# A minibinder against the Synechocystis phosphatase slr0328

The target is slr0328, a putative low molecular weight protein-tyrosine-phosphatase from Synechocystis sp.: MKLLFVCLGNICRSPAAENIMNAQIDQAGLGAKIVCDSAGTSSYHVGDSPDRRMTESLKKRGYRVQGRARQFFPEDFAEFDLILAMDGDNYRNILAQDPAGQYHHKVKMICDYTEKFGDREVPDPYYGGQAGFEHVIDLLEDACGNLLTSLGKELVN

The starting binder has 92 residues: PSYQEEVEELLRKIEREGKYEEYLPLILDALEELAKEVEDPEFRARVEKLVRHWRELYRRGYYEMLFNNIREFMAVYRVYARYGPEKVPALN

Modelled complex:
């Protein structure tokens, strides 16, 4: 099972989702069955490290933060089993790269998996101060946990 | 007409005509020249890096993606040109 988390720049939201999910996969002992990656719909940050403020917030919670920004490519549709958009713009951008609709069934909103929060999108934390980064992490911890539980049931069945 | 105006006009031609493969090399050439006019060294280095990445996208045939990425960048460039590097959006 291969998961891809996608946001705009691949320096805040989607790296956070990837690193949170990696930790949850390890804690569940599913590392041989589930892997994940992240990408951006923009080329602007290609090669950049994750945002410093997001990195610090994640590290305070005990997460490792690794990787560099990369752009989402149409080849990712074939490579990944599930593609998880952070917001509606990300979602629409991803679908537009598959005009025939062949892979649209792989594309979901990550907030479809939230249970503790009513948020329908993962907000861009850039302009929201420290509280914005903490909210994004809280939201993604909930959504990733529920997604992983759902995937664990499918792998047993 | 400036290189900025040339890029923006060529992008509008793509919007009207859909001829990505024909116009994108001209846009990339103009962006390469535009980069030479960027005074802020850090922003210039970013533009140069982006042009290299975008030429690779063109070579791989990712024309619509390249078009959309350049349009997004031109919004950033307009902020840089009017307000300077400190006002440039983050694009997180």
């Amino acid at each position: 099972m291969k998961l891809l988390f996608v946001c705009l720049g691949n320096i805040c939201r989607s790296p956070a989702a990837e690193n949170i999910m990696n930790a949850q996969i390890d804690q569940a002992g599913l590392g041989a069955k589930i892997v994940c990656d992240s990408a951006g719909t923009s080329s602007y940050h290609v090669g950049d490290s994750p945002d410093r403020r997001m990195t610090e917030s994640l590290k305070k919670r005990g997460y490792r933060v690794q990787g560099r920004a990369r752009q989402f490519f149409p080849e990712d549709f074939a490579e990944f089993d599930l593609i998880l958009a952070m917001d509606g713009d990300n979602y629409r951008n991803i679908l537009a790269q598959d005009p025939a609709g062949q892979y649209h069934h792989k594309v979901k909103m990550i907030c479809d998996y939230t249970e503790k929060f009513g948020d329908r999108e993962v907000p861009d934390p850039y302009y929201g101060g420290q509280a914005g980064f903490e909210h994004v992490i809280d939201l993604l911890e909930d959504a990733c946990g529920n997604l992983l539980t759902s995937l664990g049931k499918e792998l047993v069945n | 007409p400036s290189y900025q105006e040339e890029v923006e006009e060529l992008l509008r031609k793509i919007e009207r005509e859909g001829k990505y493969e024909e116009y994108l090399p001209l846009i990339l050439d103009a962006l390469e020249e535009l980069a030479k006019e960027v005074e802020d060294p850090e922003f210039r280095a970013r533009v140069e890096k982006l042009v290299r990445h975008w030429r690779e996208l063109y070579r791989r045939g990712y024309y619509e993606m390249l078009f959309n990425n350049i349009r997004e960048f031109m919004a950033v460039y307009r902020v840089y040109a009017r307000y300077g590097p400190e006002k440039v959006p983050a694009l997180n």

The site consists mostly of loops. Binder helices 3 and 4 meet the target from Ser42 to Asp48 and from Gln71 to Glu75, while the binder's C-terminal tail reaches target Leu8 to Cys12 and Tyr126. All structures and binding outcomes here come from computation, not experiment.

Each mutant is made from the best design so far and compared with it. Mutations always refer to the binder.

## The helical face and its flanks

The first mutant combines V47Q in helix 3 with M65L in helix 4. Val47 has no lasting target contact, and Met65 rests against target Phe73 and Pro74. Versus the start, the pair is predicted to bind better. Gln47 also finds no partner and Leu65 keeps only target Phe73, so the contacts do not explain the gain. Both mutations are carried forward.

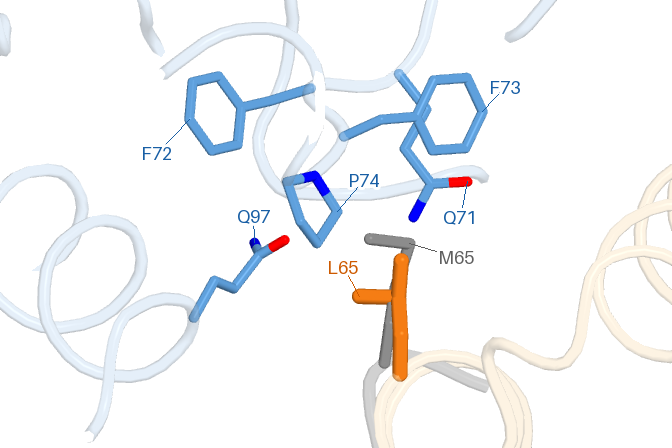
M65L near target Phe73 and Pro74, with the old side chain gray, the new one orange and target residues blue. The close-ups each come from a single predicted structure, whose polar contacts are dashed; a bond that most other predictions lack is treated as absent in the text.

L65M reverts the leucine lying against target Phe73. With this change, modelled recognition stays about the same, and leucine remains. Methionine adds target Gln71 and Pro74 to no clear benefit, suggesting that the earlier gain owes more to V47Q.

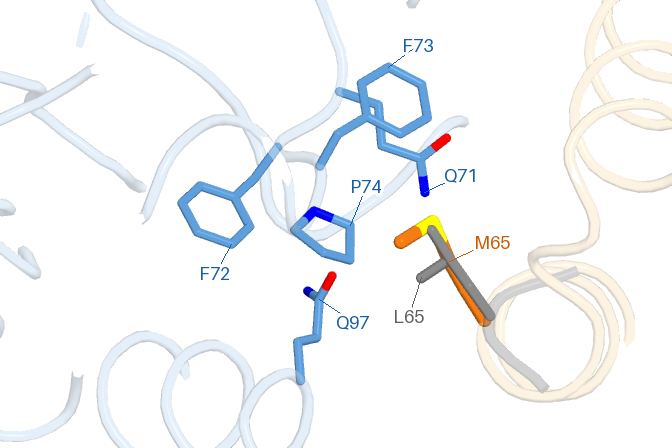
L65M beside target Gln71, Phe73 and Pro74.

R46S and K49V replace two helix 3 residues that form salt bridges with target Asp48. Arg46 also lies against target Tyr44 and hydrogen-bonds to its backbone. This mutant is predicted to bind far less strongly. Ser46 has no steady partner and Val49 only grazes target Val46. Lost charge pairing is a likely cause, though the two effects cannot be separated.

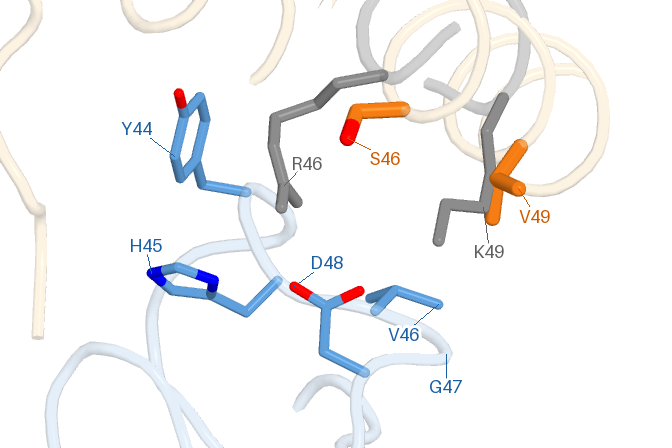
R46S and K49V near target Tyr44, Val46 and Asp48.

V76I in helix 4 and L91G in the tail alter two residues touching target Tyr44, with Leu91 also reaching target Leu8. The pair is expected to weaken the complex greatly. Ile76 keeps its contact, whereas Gly91 retains only a backbone hydrogen bond to target His45, pointing to the missing leucine side chain.

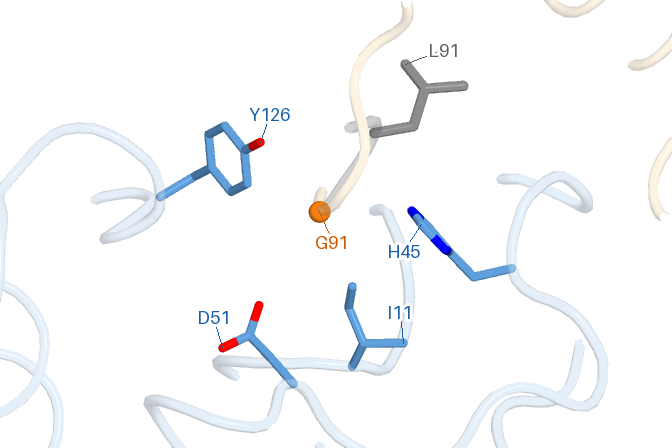
L91G near target Ile11, His45 and Tyr126, with the old binder laid onto the new pose.

L65H and P89W change the leucine on target Phe73 and a tail proline that brushes target Tyr127. Against the best design so far, predicted binding is far worse. The mutant cannot be placed reliably on the target, so its contacts offer no explanation.

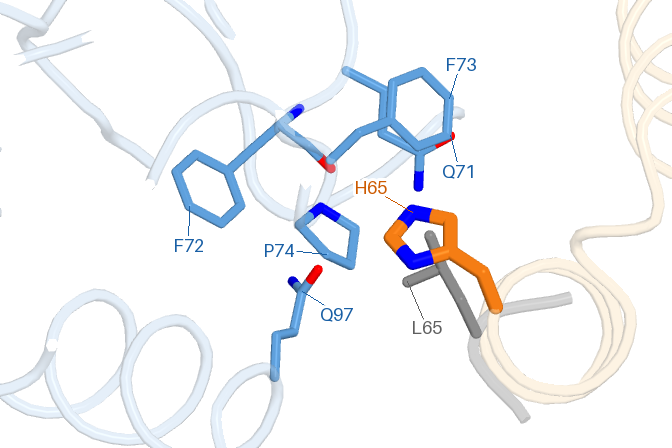
L65H with target Gln71, Phe73 and Pro74.

## The tail and the helices behind it

N92D changes the last residue, which touches target Ile11, Cys12 and Tyr126 and hydrogen-bonds to target Asp124 and, backbone to backbone, Gly9. Should it be made, recognition is expected to improve. Asp92 keeps the packing and backbone bond, but its negative charge now sits near target Asp124, so its own contacts do not explain the gain. Binder Ala90 newly leans on target Tyr127, which may help. N92D is kept.

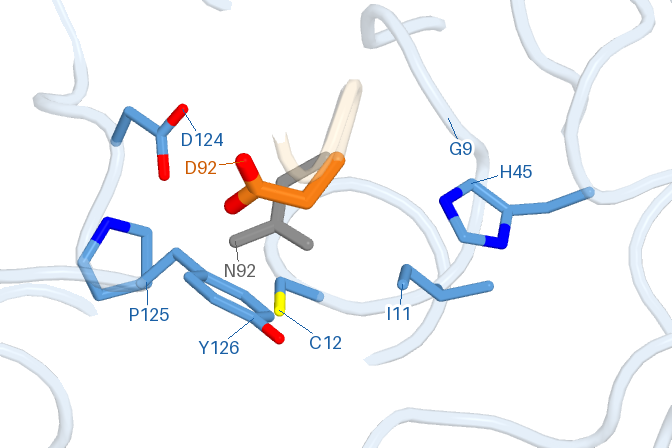
N92D among target Gly9, Cys12, Asp124 and Tyr126.

N69T alters a helix 4 residue hydrogen-bonded to target Gln71, and L91S replaces the leucine against target Leu8 and Tyr44. The modelled mutant binds far less strongly. Thr69 preserves its bond, but Ser91 loses both packing contacts, probably because serine is too small and polar for them.

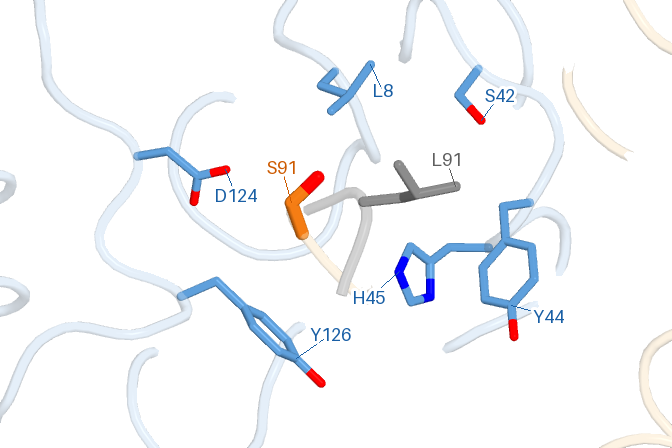
L91S near target Leu8, Tyr44 and His45.

R46N shortens the residue spanning target Tyr44 and Asp48, while Y62K replaces a loop tyrosine touching target Pro74 and Glu75. Expect a much weaker complex. Asn46 keeps only the backbone bond to target Tyr44. Lys62 forms a salt bridge with target Glu75, but binder Arg60 loses its own, so the new charge seems to offer little compensation.

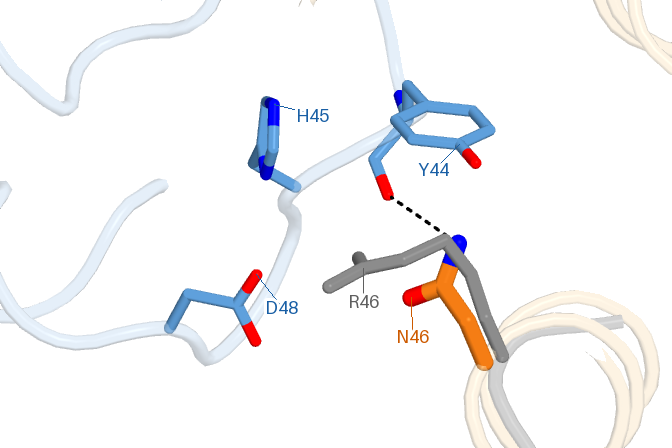
R46N beside target Tyr44 and Asp48.

L65M, at target Phe73, returns alongside A90V. Ala90 touches target Tyr126 and Tyr127, and its backbone bonds to target His45 and Tyr127. Versus the best design so far, computed binding is worse. Met65 adds target Pro74, while Val90 keeps its bonds but no longer packs against target Tyr127. The tail also loses target Leu8 and Ile11, which may account for the decline.

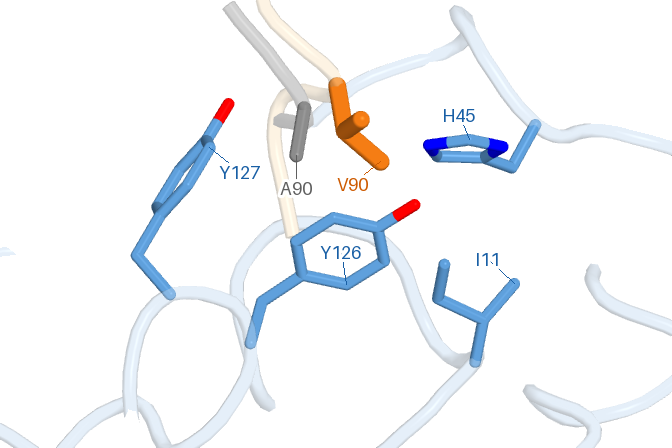
A90V near target Ile11, Tyr126 and Tyr127.

Next, A90V changes the same alanine, now with L57V, whose helix 3 leucine rests on target Phe73. With both made, predicted recognition improves. Val57 still reaches that ring, and Val90 makes the same contacts as in the previous mutant. The accompanying mutation evidently matters, though the contacts do not show why. Both are carried forward.

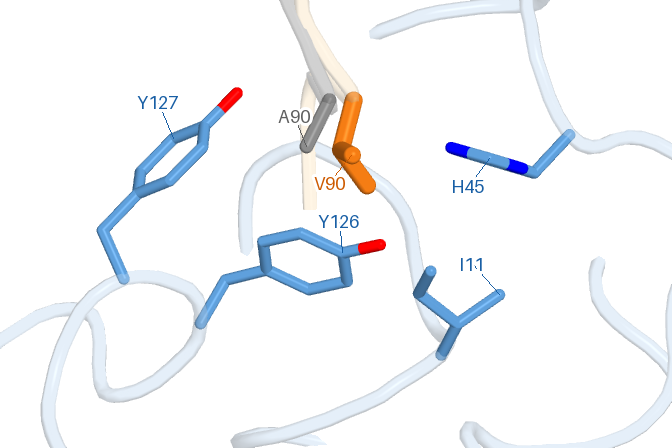
A90V beside target His45, Tyr126 and Tyr127.

W54N replaces a helix 3 tryptophan hydrogen-bonded to target Ser43, and D92Y replaces the aspartate near target Cys12 and Asp124. This mutant is predicted to bind slightly less strongly. Asn54 has no steady contact, while Tyr92 gives up target Ile11 but packs against target Arg53, Asp124 and Pro125, hydrogen-bonding to the arginine. Gains at one position may partly offset losses at the other.

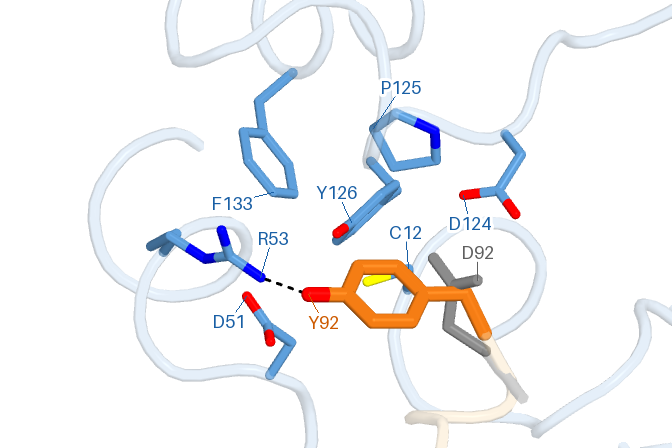
D92Y among target Arg53, Asp124, Pro125 and Tyr126.

## Around target Tyr44 and Tyr126

R46Y replaces the arginine on target Tyr44 and Asp48, and E72S shortens a helix 4 glutamate hydrogen-bonded to target Ser42. The pair is expected to weaken the complex sharply. Tyr46 keeps both interactions with target Tyr44 but cannot form the salt bridge, and Ser72 merely skims that target tyrosine. Either lost polar contact could be responsible.

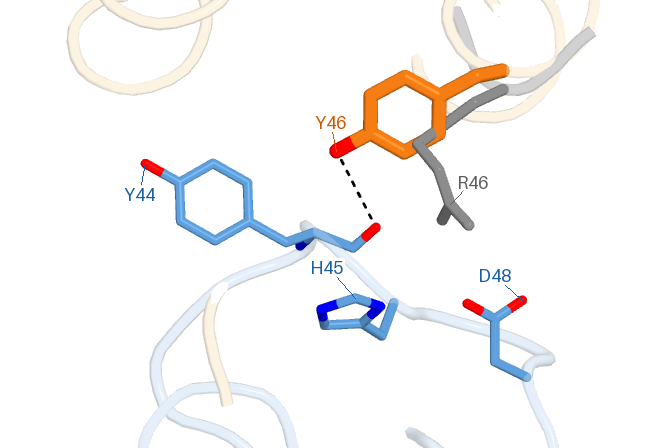
R46Y near target Tyr44 and Asp48.

D92F swaps the aspartate against target Ile11, Cys12 and Tyr126 for a nonpolar ring. Compared with the best design so far, it is predicted to bind about equally well, and Asp92 stays. Phe92 retains the backbone bond to target Gly9 and adds packing with target Asp51, Asp124, Pro125 and Phe133. Perhaps covering acidic groups costs what the extra packing gains.

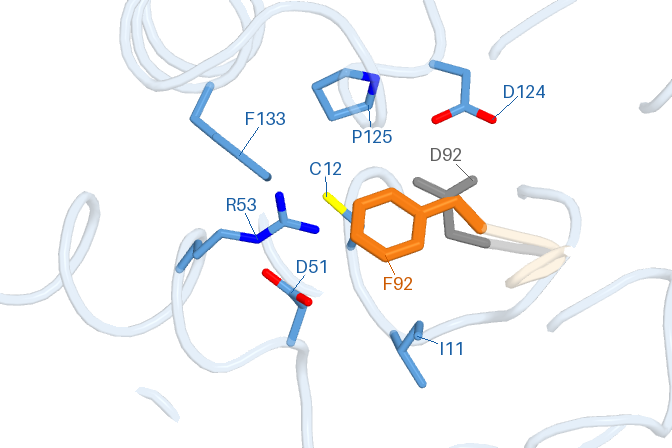
D92F among target Asp51, Asp124, Pro125 and Phe133.

V90P changes the valine that touches target Tyr126 and bonds through its backbone to target His45 and Tyr127. Should it be made, modelled recognition continues essentially unaltered, so Val90 stays. Proline, which lacks a backbone NH, trades the bond to target Tyr127 for packing against it, apparently an even exchange.

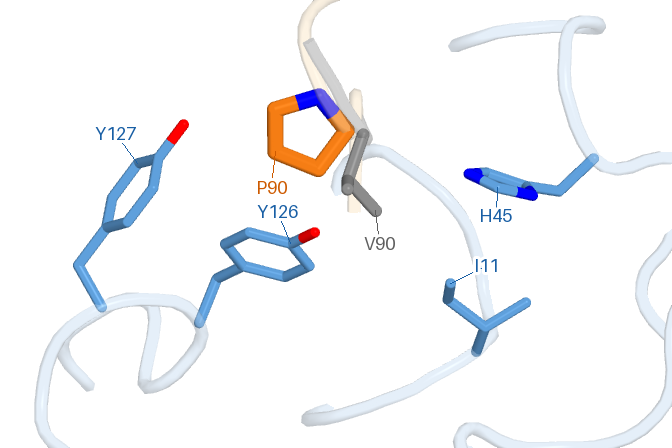
V90P beside target His45, Tyr126 and Tyr127.

R46L replaces the arginine at target Tyr44 and Asp48, and N69T the asparagine at target Ser43 and Gln71. The mutant is computed to bind far less strongly. Leu46 keeps only packing with target Tyr44, and Thr69 only the bond to target Gln71. Every replacement of Arg46 loses its salt bridge, a plausible common cause, although none is tested alone.

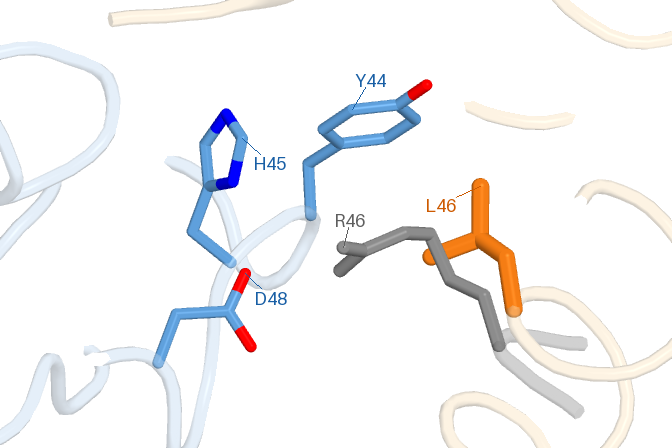
R46L near target Tyr44 and Asp48.

L91N puts a polar side chain of similar size where leucine meets target Leu8 and Tyr44. It is expected to weaken the complex. Asn91 loses both contacts, and new backbone hydrogen bonds along the tail do not make up for them. This single mutation supports a need for nonpolar bulk here.

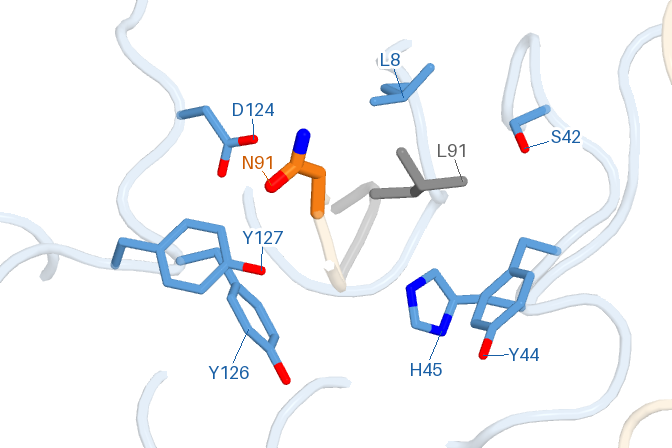
L91N near target Leu8, Tyr44 and His45.

L50I changes a helix 3 leucine lying against target Tyr44. Versus the best design so far, predicted binding is worse. Ile50 keeps that contact, while binder Tyr62 loses its hydrogen bond to target Glu75. Branching closer to the backbone may suit the helix or its fit less well.

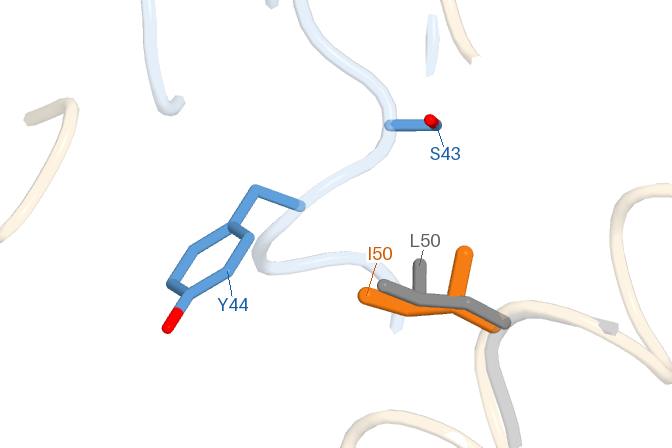
L50I beside target Ser43 and Tyr44.

V90P and D92N alter two tail residues touching target Tyr126, the aspartate also lying near target Asp124. With both made, recognition is expected to stay about the same, and neither is kept. Pro90 loses the bond to target Tyr127, while Asn92 regains one to target Asp124. The earlier advantage of aspartate may therefore depend on its neighbours.

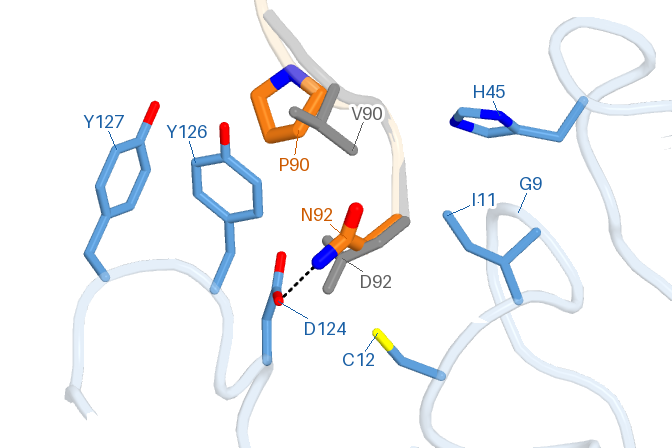
V90P and D92N near target Asp124, Tyr126 and Tyr127.

## The whole interface

The best design overall carries V47Q, L57V, M65L, A90V and N92D. It has a confidently modelled interface and is predicted to bind far better than the start.

Its sequence is: PSYQEEVEELLRKIEREGKYEEYLPLILDALEELAKEVEDPEFRARQEKLVRHWREVYRRGYYELLFNNIREFMAVYRVYARYGPEKVPVLD

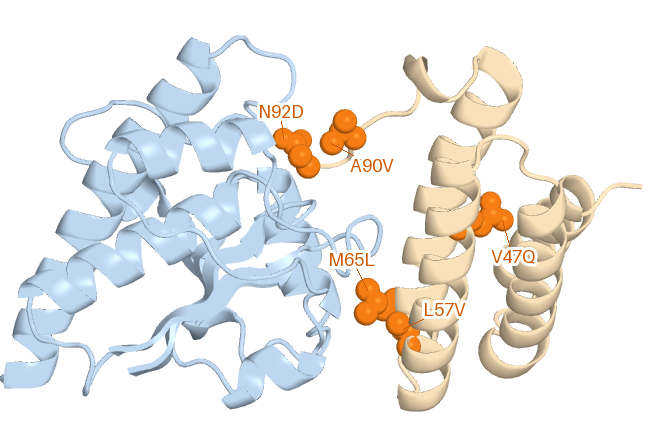
The final complex, with the target pale blue, the binder pale orange and side chains that differ from the start as orange spheres.

The predictions favor a binder that surrounds target Tyr44 and offers positive charge to target Asp48. Binder Arg46 does both, with Lys49 adding charge and binder Leu50, Phe73, Val76 and Leu91 supplying nonpolar packing. Single mutations support leucine at 50 and 91, whereas the case for Arg46 rests on consistent results from pairs.

Around this core, the favored design sets nonpolar Val57 and Leu65 against target Phe73 and keeps polar contacts through binder Trp54, Arg60, Tyr62, Asn69 and Glu72, whose individual worth is untested. Tail positions 90 and 92 bond through their backbones and accept varied side chains. The predictions argue against removing the charge at 46, putting isoleucine at 50, or making 91 small or polar.